Engineer: The target is an Activator of Hsp90 ATPase homologue 1/2-like C-terminal domain-containing protein from bacteria: MAKKLLTYEIDINASPEKVWHTMLDKETYEQWTAVFSAGSTYEGSWEEGAEIHFFDPDKSGMKAEIAENRLHEYISIKHLSMLQNGESVTGDEEWFPSYENYTFTKENDGTHLLVELEIPEEWAEMFDDMWPKGLQKVKELAES

The starting nanobody, numbered sequentially along its chain: EVQLVESGGGLVQAGGSLRLSCVASGINVGNETFAWYRQPPGNERDWVATIYQDKTFYADSVKGRFTVSRDNAKNTLYLQMNSLEPEDTATYYCWDMFLMIWGQGTLVTVSS

A model of the two together, with the target as the first chain:
């Protein structure tokens, strides 16, 4: 399974602090990630070095670690394994670890948000459809 | 708990057709992103097709021959396979992208 680095960007008319909290705080996180899958949520912490689990209400999803957290500037999510019924299961070890990184850059009175993902190449066309919609939702939430 | 159960595999001659089913339980199939993968004997799993909302995507090797669809009333995903070739012989798996779960697989054998 070949991995590809994909990038997605959007300019948001809100401060990096506002955009950061819109993306990461649970209530708004659940709103913008619903574009990808309804009922998406997480348990854990965004603090550097912390364990965080991303899942639906049935507790299937991914276990991750926060590899880097520079408050309101950058966060690096290191995906480590799949979860089923709340427990780590053997996944495709060649795919893991896989990074999902967000960069928040202040530009004028707003924020330039950059998302970088490592994903299987076959998902690229689908992600090119999904991520702009997700980022547009982040923009709407942050600007309201 | 979420389960995906594939069925509809079997032996078919080249040029024939099969429809595979993937019955989901514990989730609603209508809003999830699902994919079909296949594992040829002695090889790694290969991506076949993805259904996301009302959009579908296909590997080049199956475009024009395979069609993925879903039936929300039956909570079921389908893979319609036409013009089958011996190289389509594989165990076919359905897969939920967000939950990253697999079904048990169904074997398709295409003979010449």
């Amino acid at each position: 399974m070949a991995k590809k680095l994909l990038t997605y960007e959007i300019d948001i008319n809100a401060s990096p602090e506002k955009v950061w909290h819109t993306m990461l705080d649970k209530e708004t996180y659940e709103q913008w990630t619903a574009v990808f899958s309804a009922g998406s949520t997480y348990e854990g912490s965004w603090e550097e070095g912390a364990e965080i689990h991303f899942f639906d209400p049935d507790k299937s999803g991914m276990k991750a670690e926060i590899a880097e957290n520079r408050l309101h500037e950058y966060i690096s999510i290191k995906h480590l394994s799949m979860l089923q019924n709340g427990e780590s299961v053997t996944g495709d070890e060649e795919w893991f670890p896989s990074y999902e990184n967000y960069t928040f850059t202040k530009e004028n009175d707003g924020t330039h948000l950059l998302v970088e993902l490592e994903i299987p190449e076959e998902w690229a066309e689908m992600f090119d459809d999904m991520w702009p919609k997700g980022l547009q939702k982040v923009k709407e939430l942050a600007e309201s | 708990e979420v389960q995906l159960v594939e069925s509809g595999g079997g032996l078919v001659q080249a040029g024939g057709s099969l429809r595979l089913s993937c019955v989901a339980s514990g989730i609603n199939v209508g809003n999830e992103t699902f994919a079909w993968y296949r594992q040829p004997p002695g090889n790694e799993r290969d991506w076949v097709a993805t259904i996301y909302q009302d959009k579908t995507f296909y590997a080049d090797s199956v475009k024009g021959r395979f069609t993925v669809s879903r039936d929300n009333a039956k909570n079921t995903l389908y893979l319609q396979m036409n013009s089958l070739e011996p190289e389509d012989t594989a165990t076919y798996y359905c897969w939920d992208m967000f939950l990253m779960i697999w079904g048990q697989g169904t074997l398709v054998t295409v003979s010449s």

Analyst: All structures and outcomes here are computed predictions, not lab measurements.

Engineer: Quick sanity check on I101H: predicted gain, loss, or wash?

Analyst: Gain. The starting nanobody has no reliable placement on the target, while the mutant settles into one. Its CDR3 H101 only grazes target Q84, too little to explain the improvement. This mutant becomes the template.

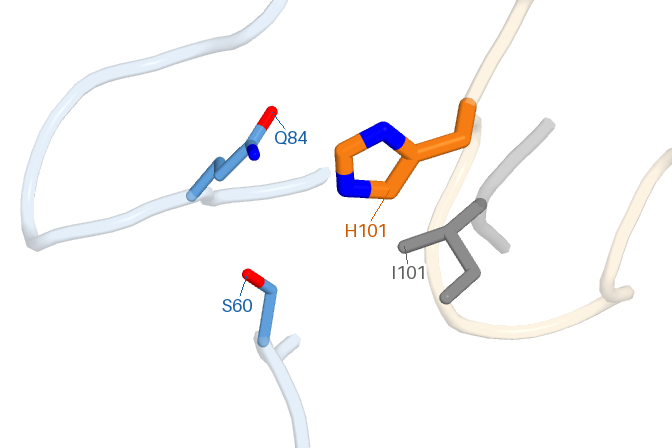
I101H beside target S60 and Q84, with the old side chain gray, the new one orange and target residues blue. These views use one predicted model apiece and draw its polar contacts as dashes; only those that persist from model to model count as bonds in the text.

Engineer: Does I27E/Y52I/H101R reduce predicted binding?

Analyst: Yes, sharply, and the pose becomes uncertain. In the template, CDR2 Y52 rests against target M126, D129 and M130, while CDR1 I27 and H101 merely brush target D58 and Q84. Losing the aromatic ring is a plausible cause, but the edits aren't separated.

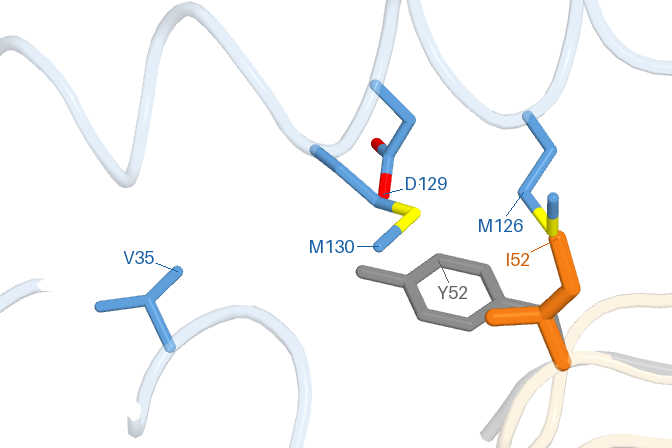
Y52I laid onto the earlier pose, with target V35, M126, D129 and M130.

Engineer: I only have budget for mutants predicted to improve binding. Does E32V/K55Q/D96E qualify?

Analyst: It doesn't; predicted binding falls steeply, with no dependable pose. E32V removes a CDR1 negative charge near target D56, which sounds helpful. But K55Q gives up a CDR2 salt bridge to target D129, along with a like-charge approach to K133. Binder D96 has no lasting target contact, so any effect there may be indirect.

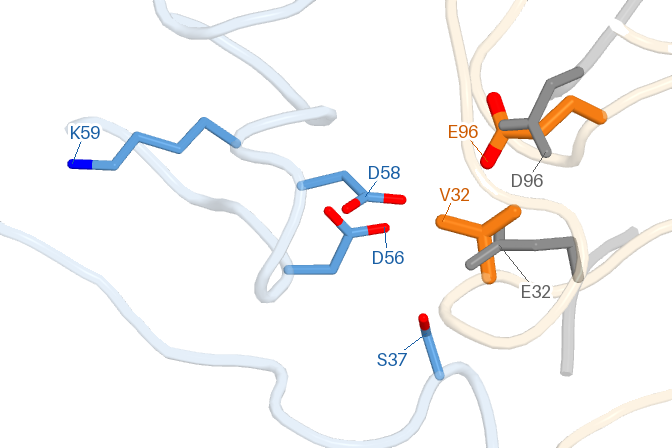
E32V and D96E, with target S37, D56, D58 and K59.

Engineer: Is Y52V/L99S/H101S expected to be affinity-enhancing or affinity-reducing?

Analyst: Expected to be strongly reducing. The nanobody has no clear placement. It loses the Y52 ring again, CDR3 L99's contact with target S60, and the histidine at 101. The smaller replacements may leave too little surface to hold it.

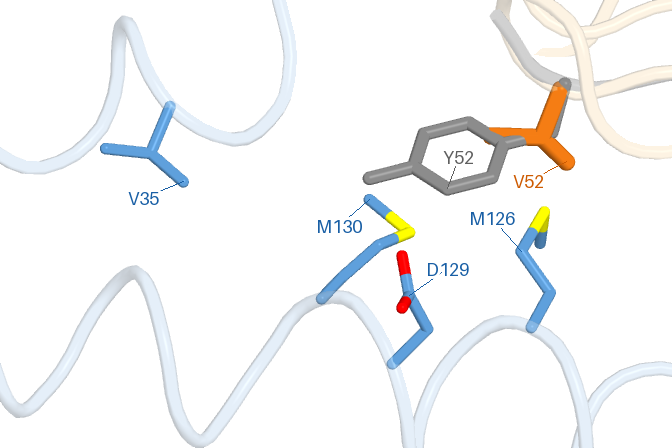
Y52V laid onto the earlier pose, with target V35, M126, D129 and M130.

Engineer: Does Y52W/K55H/F57Y bring stronger predicted binding than the template's?

Analyst: Yes, much stronger. In CDR2, W52 keeps the contacts with target M126, D129 and M130 and adds a hydrogen bond to the F36 backbone. H55 trades lysine's salt bridge and nearby like charge for a hydrogen bond to target K133. Y57 lies against target E125 and M126, as phenylalanine does, but also hydrogen-bonds to D129. Elsewhere, binder Q53 bonds to the target's V35 backbone. All three edits carry forward.

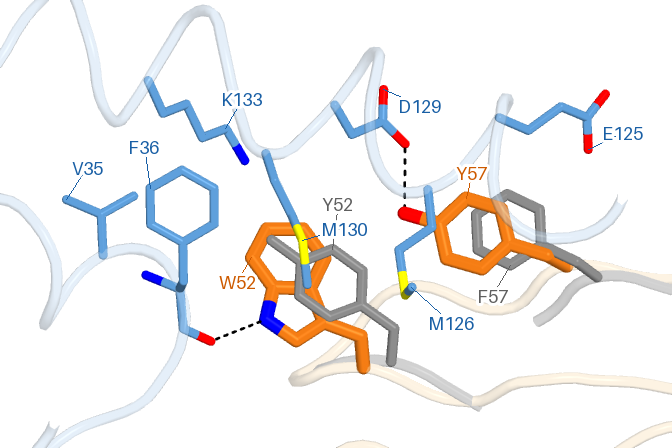
Y52W and F57Y, with target V35, F36, E125, M126, D129, M130 and K133.

Engineer: Could Y57F weaken the modelled interaction?

Analyst: Yes, it likely weakens it greatly, leaving no trustworthy pose. Only the hydroxyl is removed, so its bond to target D129 appears important. The earlier template tolerates F57, perhaps because its K55 engages D129 instead.

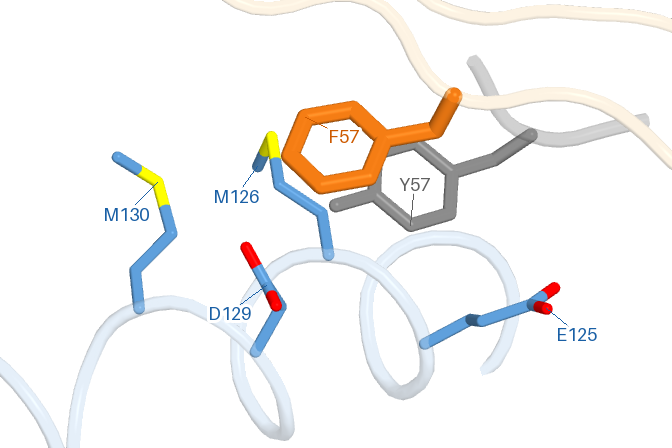
Y57F, with target E125, M126, D129 and M130.

Engineer: What about T33V: predicted gain, loss, or wash?

Analyst: Wash. Threonine and valine are similar in size, and either one at this CDR1 position sits against target M126. The hydroxyl seems dispensable here. The template keeps T33.

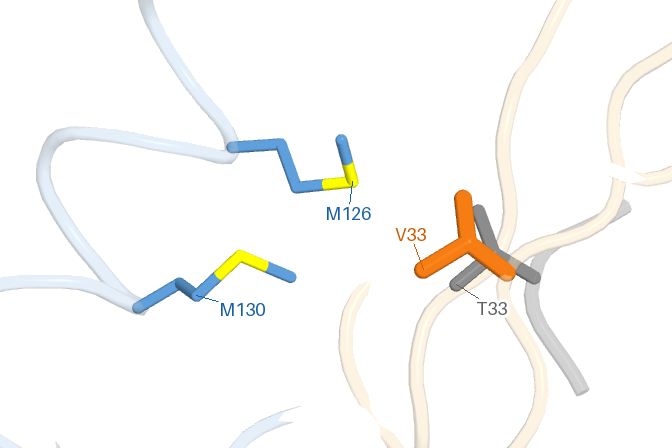
T33V, with target M126 and M130.

Engineer: Does E32R/T33V/F98W lower predicted binding?

Analyst: No, it raises it. Where E32 places a like charge near target D56, R32 forms salt bridges with D56 and D58 and a hydrogen bond to S60. In CDR3, F98 touches target S60 and M82; the larger W98 covers S60, G61 and M62, and its backbone bonds to Q84. Binder N31 also gains hydrogen bonds to target S37 and the A38 backbone, and binder M97 reaches F127.

V33 still touches target M126 and is neutral alone, so the gain probably comes from the other edits. This is the new template.

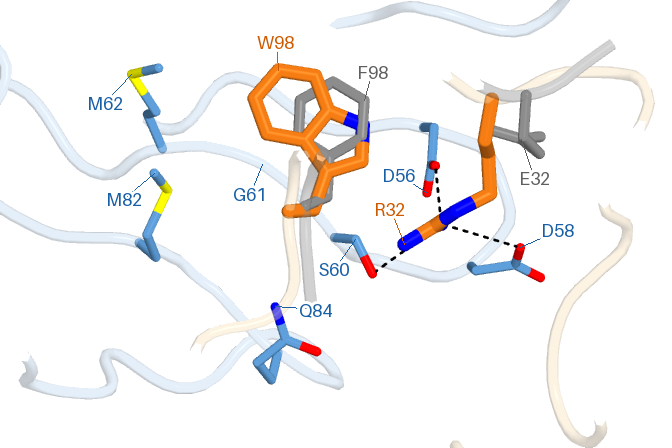
F98W and E32R, with target D56, D58, S60, G61, M62, M82 and Q84.

Engineer: Does W52V/M97G qualify for my budget?

Analyst: It doesn't; predicted binding drops heavily and the placement is unresolved. Valine can't supply W52's broad ring or its bond to the target's F36 backbone. Glycine removes the CDR3 side chain lying against target W123 and F127. Either loss could matter.

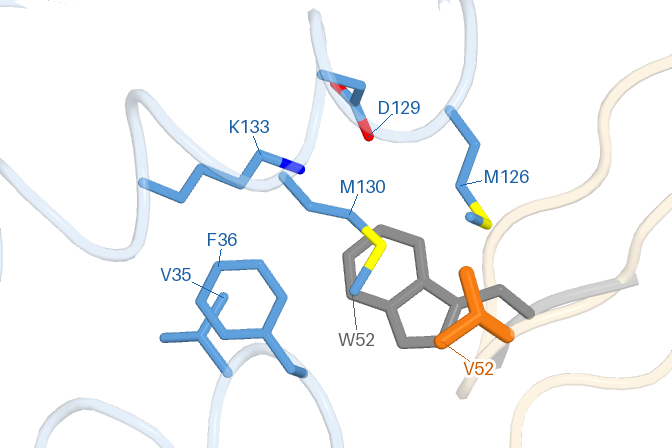
W52V, with target V35, F36, M126, D129, M130 and K133.

Engineer: Is Y57D expected to enhance or reduce affinity?

Analyst: Expected to reduce it greatly. D57 makes no lasting contact where tyrosine engages target E125, M126 and D129. Aspartate is short, and those acidic neighbors probably repel it. Binder H55 also loses its bond to target K133, and N31 its added bonds to S37 and A38.

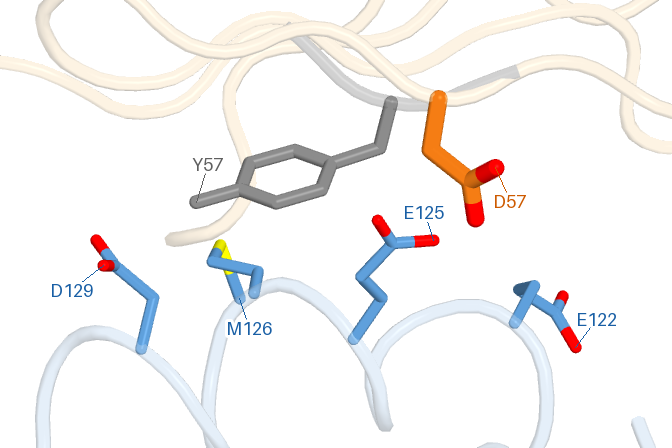
Y57D, with target E122, E125, M126 and D129.

Engineer: Is G26N/M100A predicted to bind more strongly than the template?

Analyst: Yes, more strongly. In CDR3, M100 touches target M82, V89 and G91. A100 keeps only V89 of those, but makes a backbone-to-backbone hydrogen bond with D92, so a smaller side chain may let the loops approach. Framework Y37 also gains contact with target E122. CDR1 position 26 has no steady contact before or after, though an indirect contribution is possible. Both edits join the template.

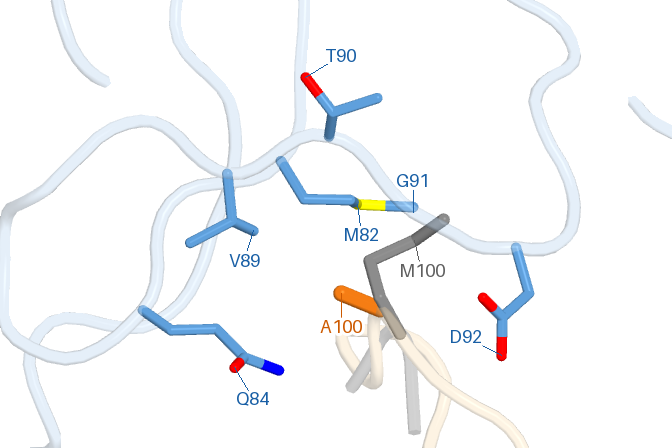
M100A, with target M82, Q84, V89, T90, G91 and D92.

Engineer: Could V33L weaken the predicted interaction?

Analyst: Yes, severely. L33 still touches target M126, but binder N31 loses hydrogen bonds to target S37 and A38, and binder Y37 loses E122. Since threonine and valine both fit, leucine's extra bulk probably pushes the surfaces apart.

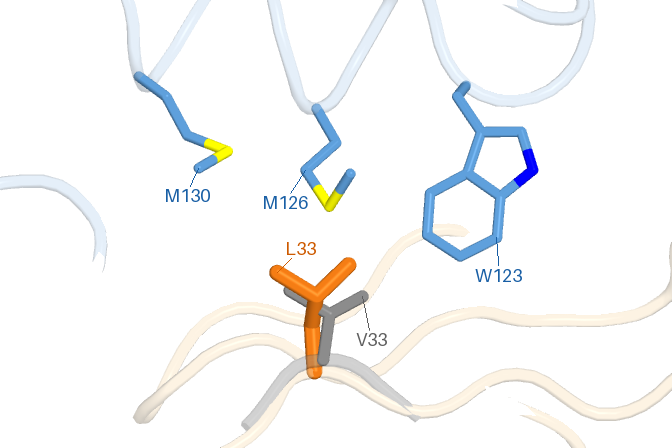
V33L, with target W123, M126 and M130.

Engineer: And N31Y/H101K: predicted gain, loss, or wash?

Analyst: Loss. In CDR1, Y31 keeps the backbone bond to target S37 but loses asparagine's other bonds to S37 and A38. In this template H101 hydrogen-bonds to target D92; K101 only touches it, despite the opposite charge. Binder Y37 gains a bond to target W123, apparently not enough to compensate.

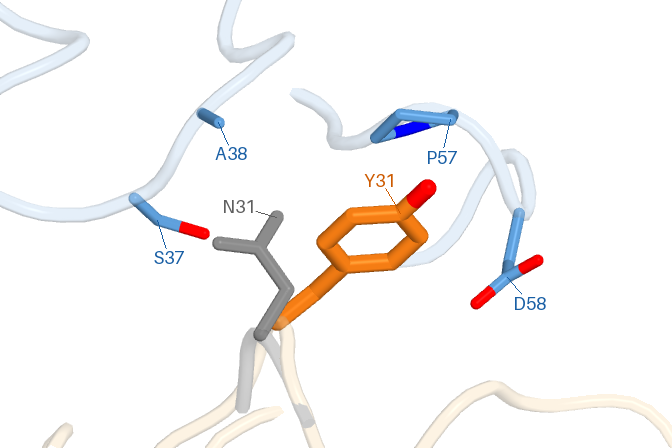
N31Y, with target S37, A38, P57 and D58.

Engineer: Does Y57F/H101I reduce predicted binding?

Analyst: Yes, drastically, and no reliable pose remains. These reversions remove the side chains' ability to hydrogen-bond to target D129 and D92. That fits the earlier single edits at both positions, though their shares here are unknown.

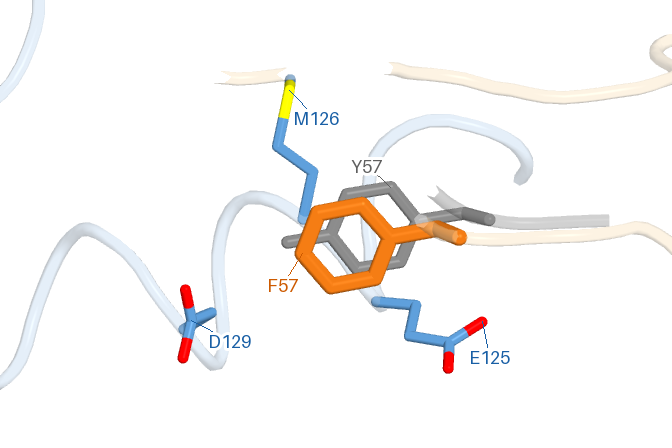
Y57F, with target E125, M126 and D129.

Engineer: Does R32Y/Y58F/W98P make the budget?

Analyst: It doesn't; predicted binding goes far down. Y32 hydrogen-bonds to target D56 and D58 but can't form salt bridges. P98 keeps only target S60 from tryptophan's broad footprint and loses the backbone bond to Q84. In CDR2, F58 gives up a faint contact with target E125. Binder N31 again loses bonds to S37 and A38. Lost charge pairing and packing are the likely causes.

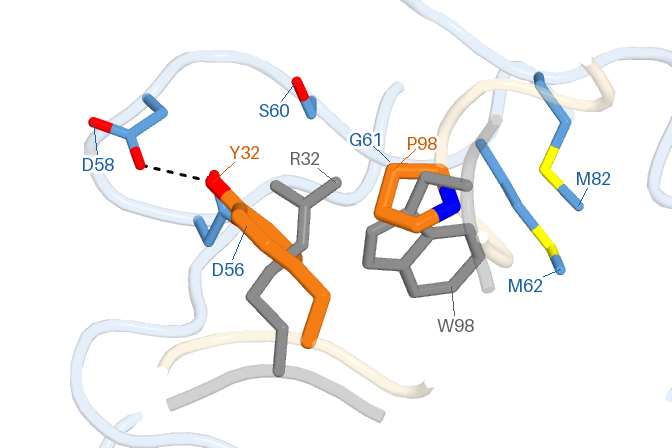
W98P and R32Y, with target D56, D58, S60, G61, M62 and M82.

Engineer: Which design comes out best?

Analyst: The one carrying G26N/E32R/T33V/Y52W/K55H/F57Y/F98W/M100A/I101H, with a confident modelled interface and far better predicted binding than the start: EVQLVESGGGLVQAGGSLRLSCVASNINVGNRVFAWYRQPPGNERDWVATIWQDHTYYADSVKGRFTVSRDNAKNTLYLQMNSLEPEDTATYYCWDMWLAHWGQGTLVTVSS

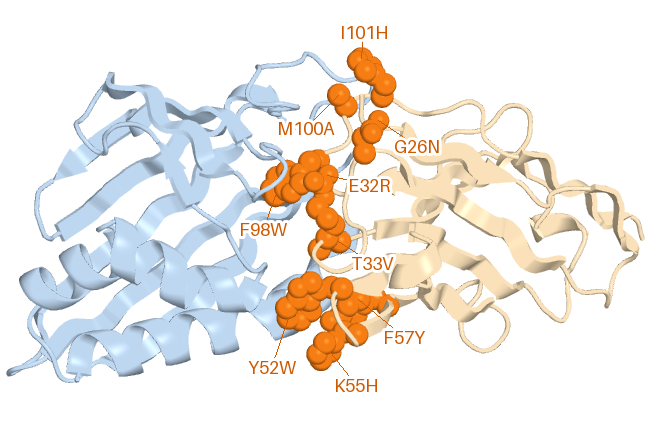
The final complex, with the target pale blue, the binder pale orange and side chains that differ from the start as orange spheres.

Engineer: What does this target want from a binder?

Analyst: Along the target's helix from E122 to K133, the predictions favor aromatics that also hydrogen-bond: binder W52 and Y57, with Y57's hydroxyl the best-isolated requirement. Beside them, binder H55 bonds to K133, M97 covers W123 and F127, and position 33 suits valine or threonine.

At the target's loops, they favor binder N31 at S37 and A38, a positive R32 at D56 and D58, a broad W98 over S60 to M62, and a small A100 with H101 at D92. Most of these preferences come from combined edits, so they are less certain individually. The nanobody's framework contributes too: Y37 and W47 meet target E122, R45 pairs with E93, and W102 contacts D92 and E93.

The predictions argue against phenylalanine or aspartate at binder position 57 and leucine at 33. More tentatively, avoid a negative charge at 32 and shrinking the side chains at 52, 97 or 98.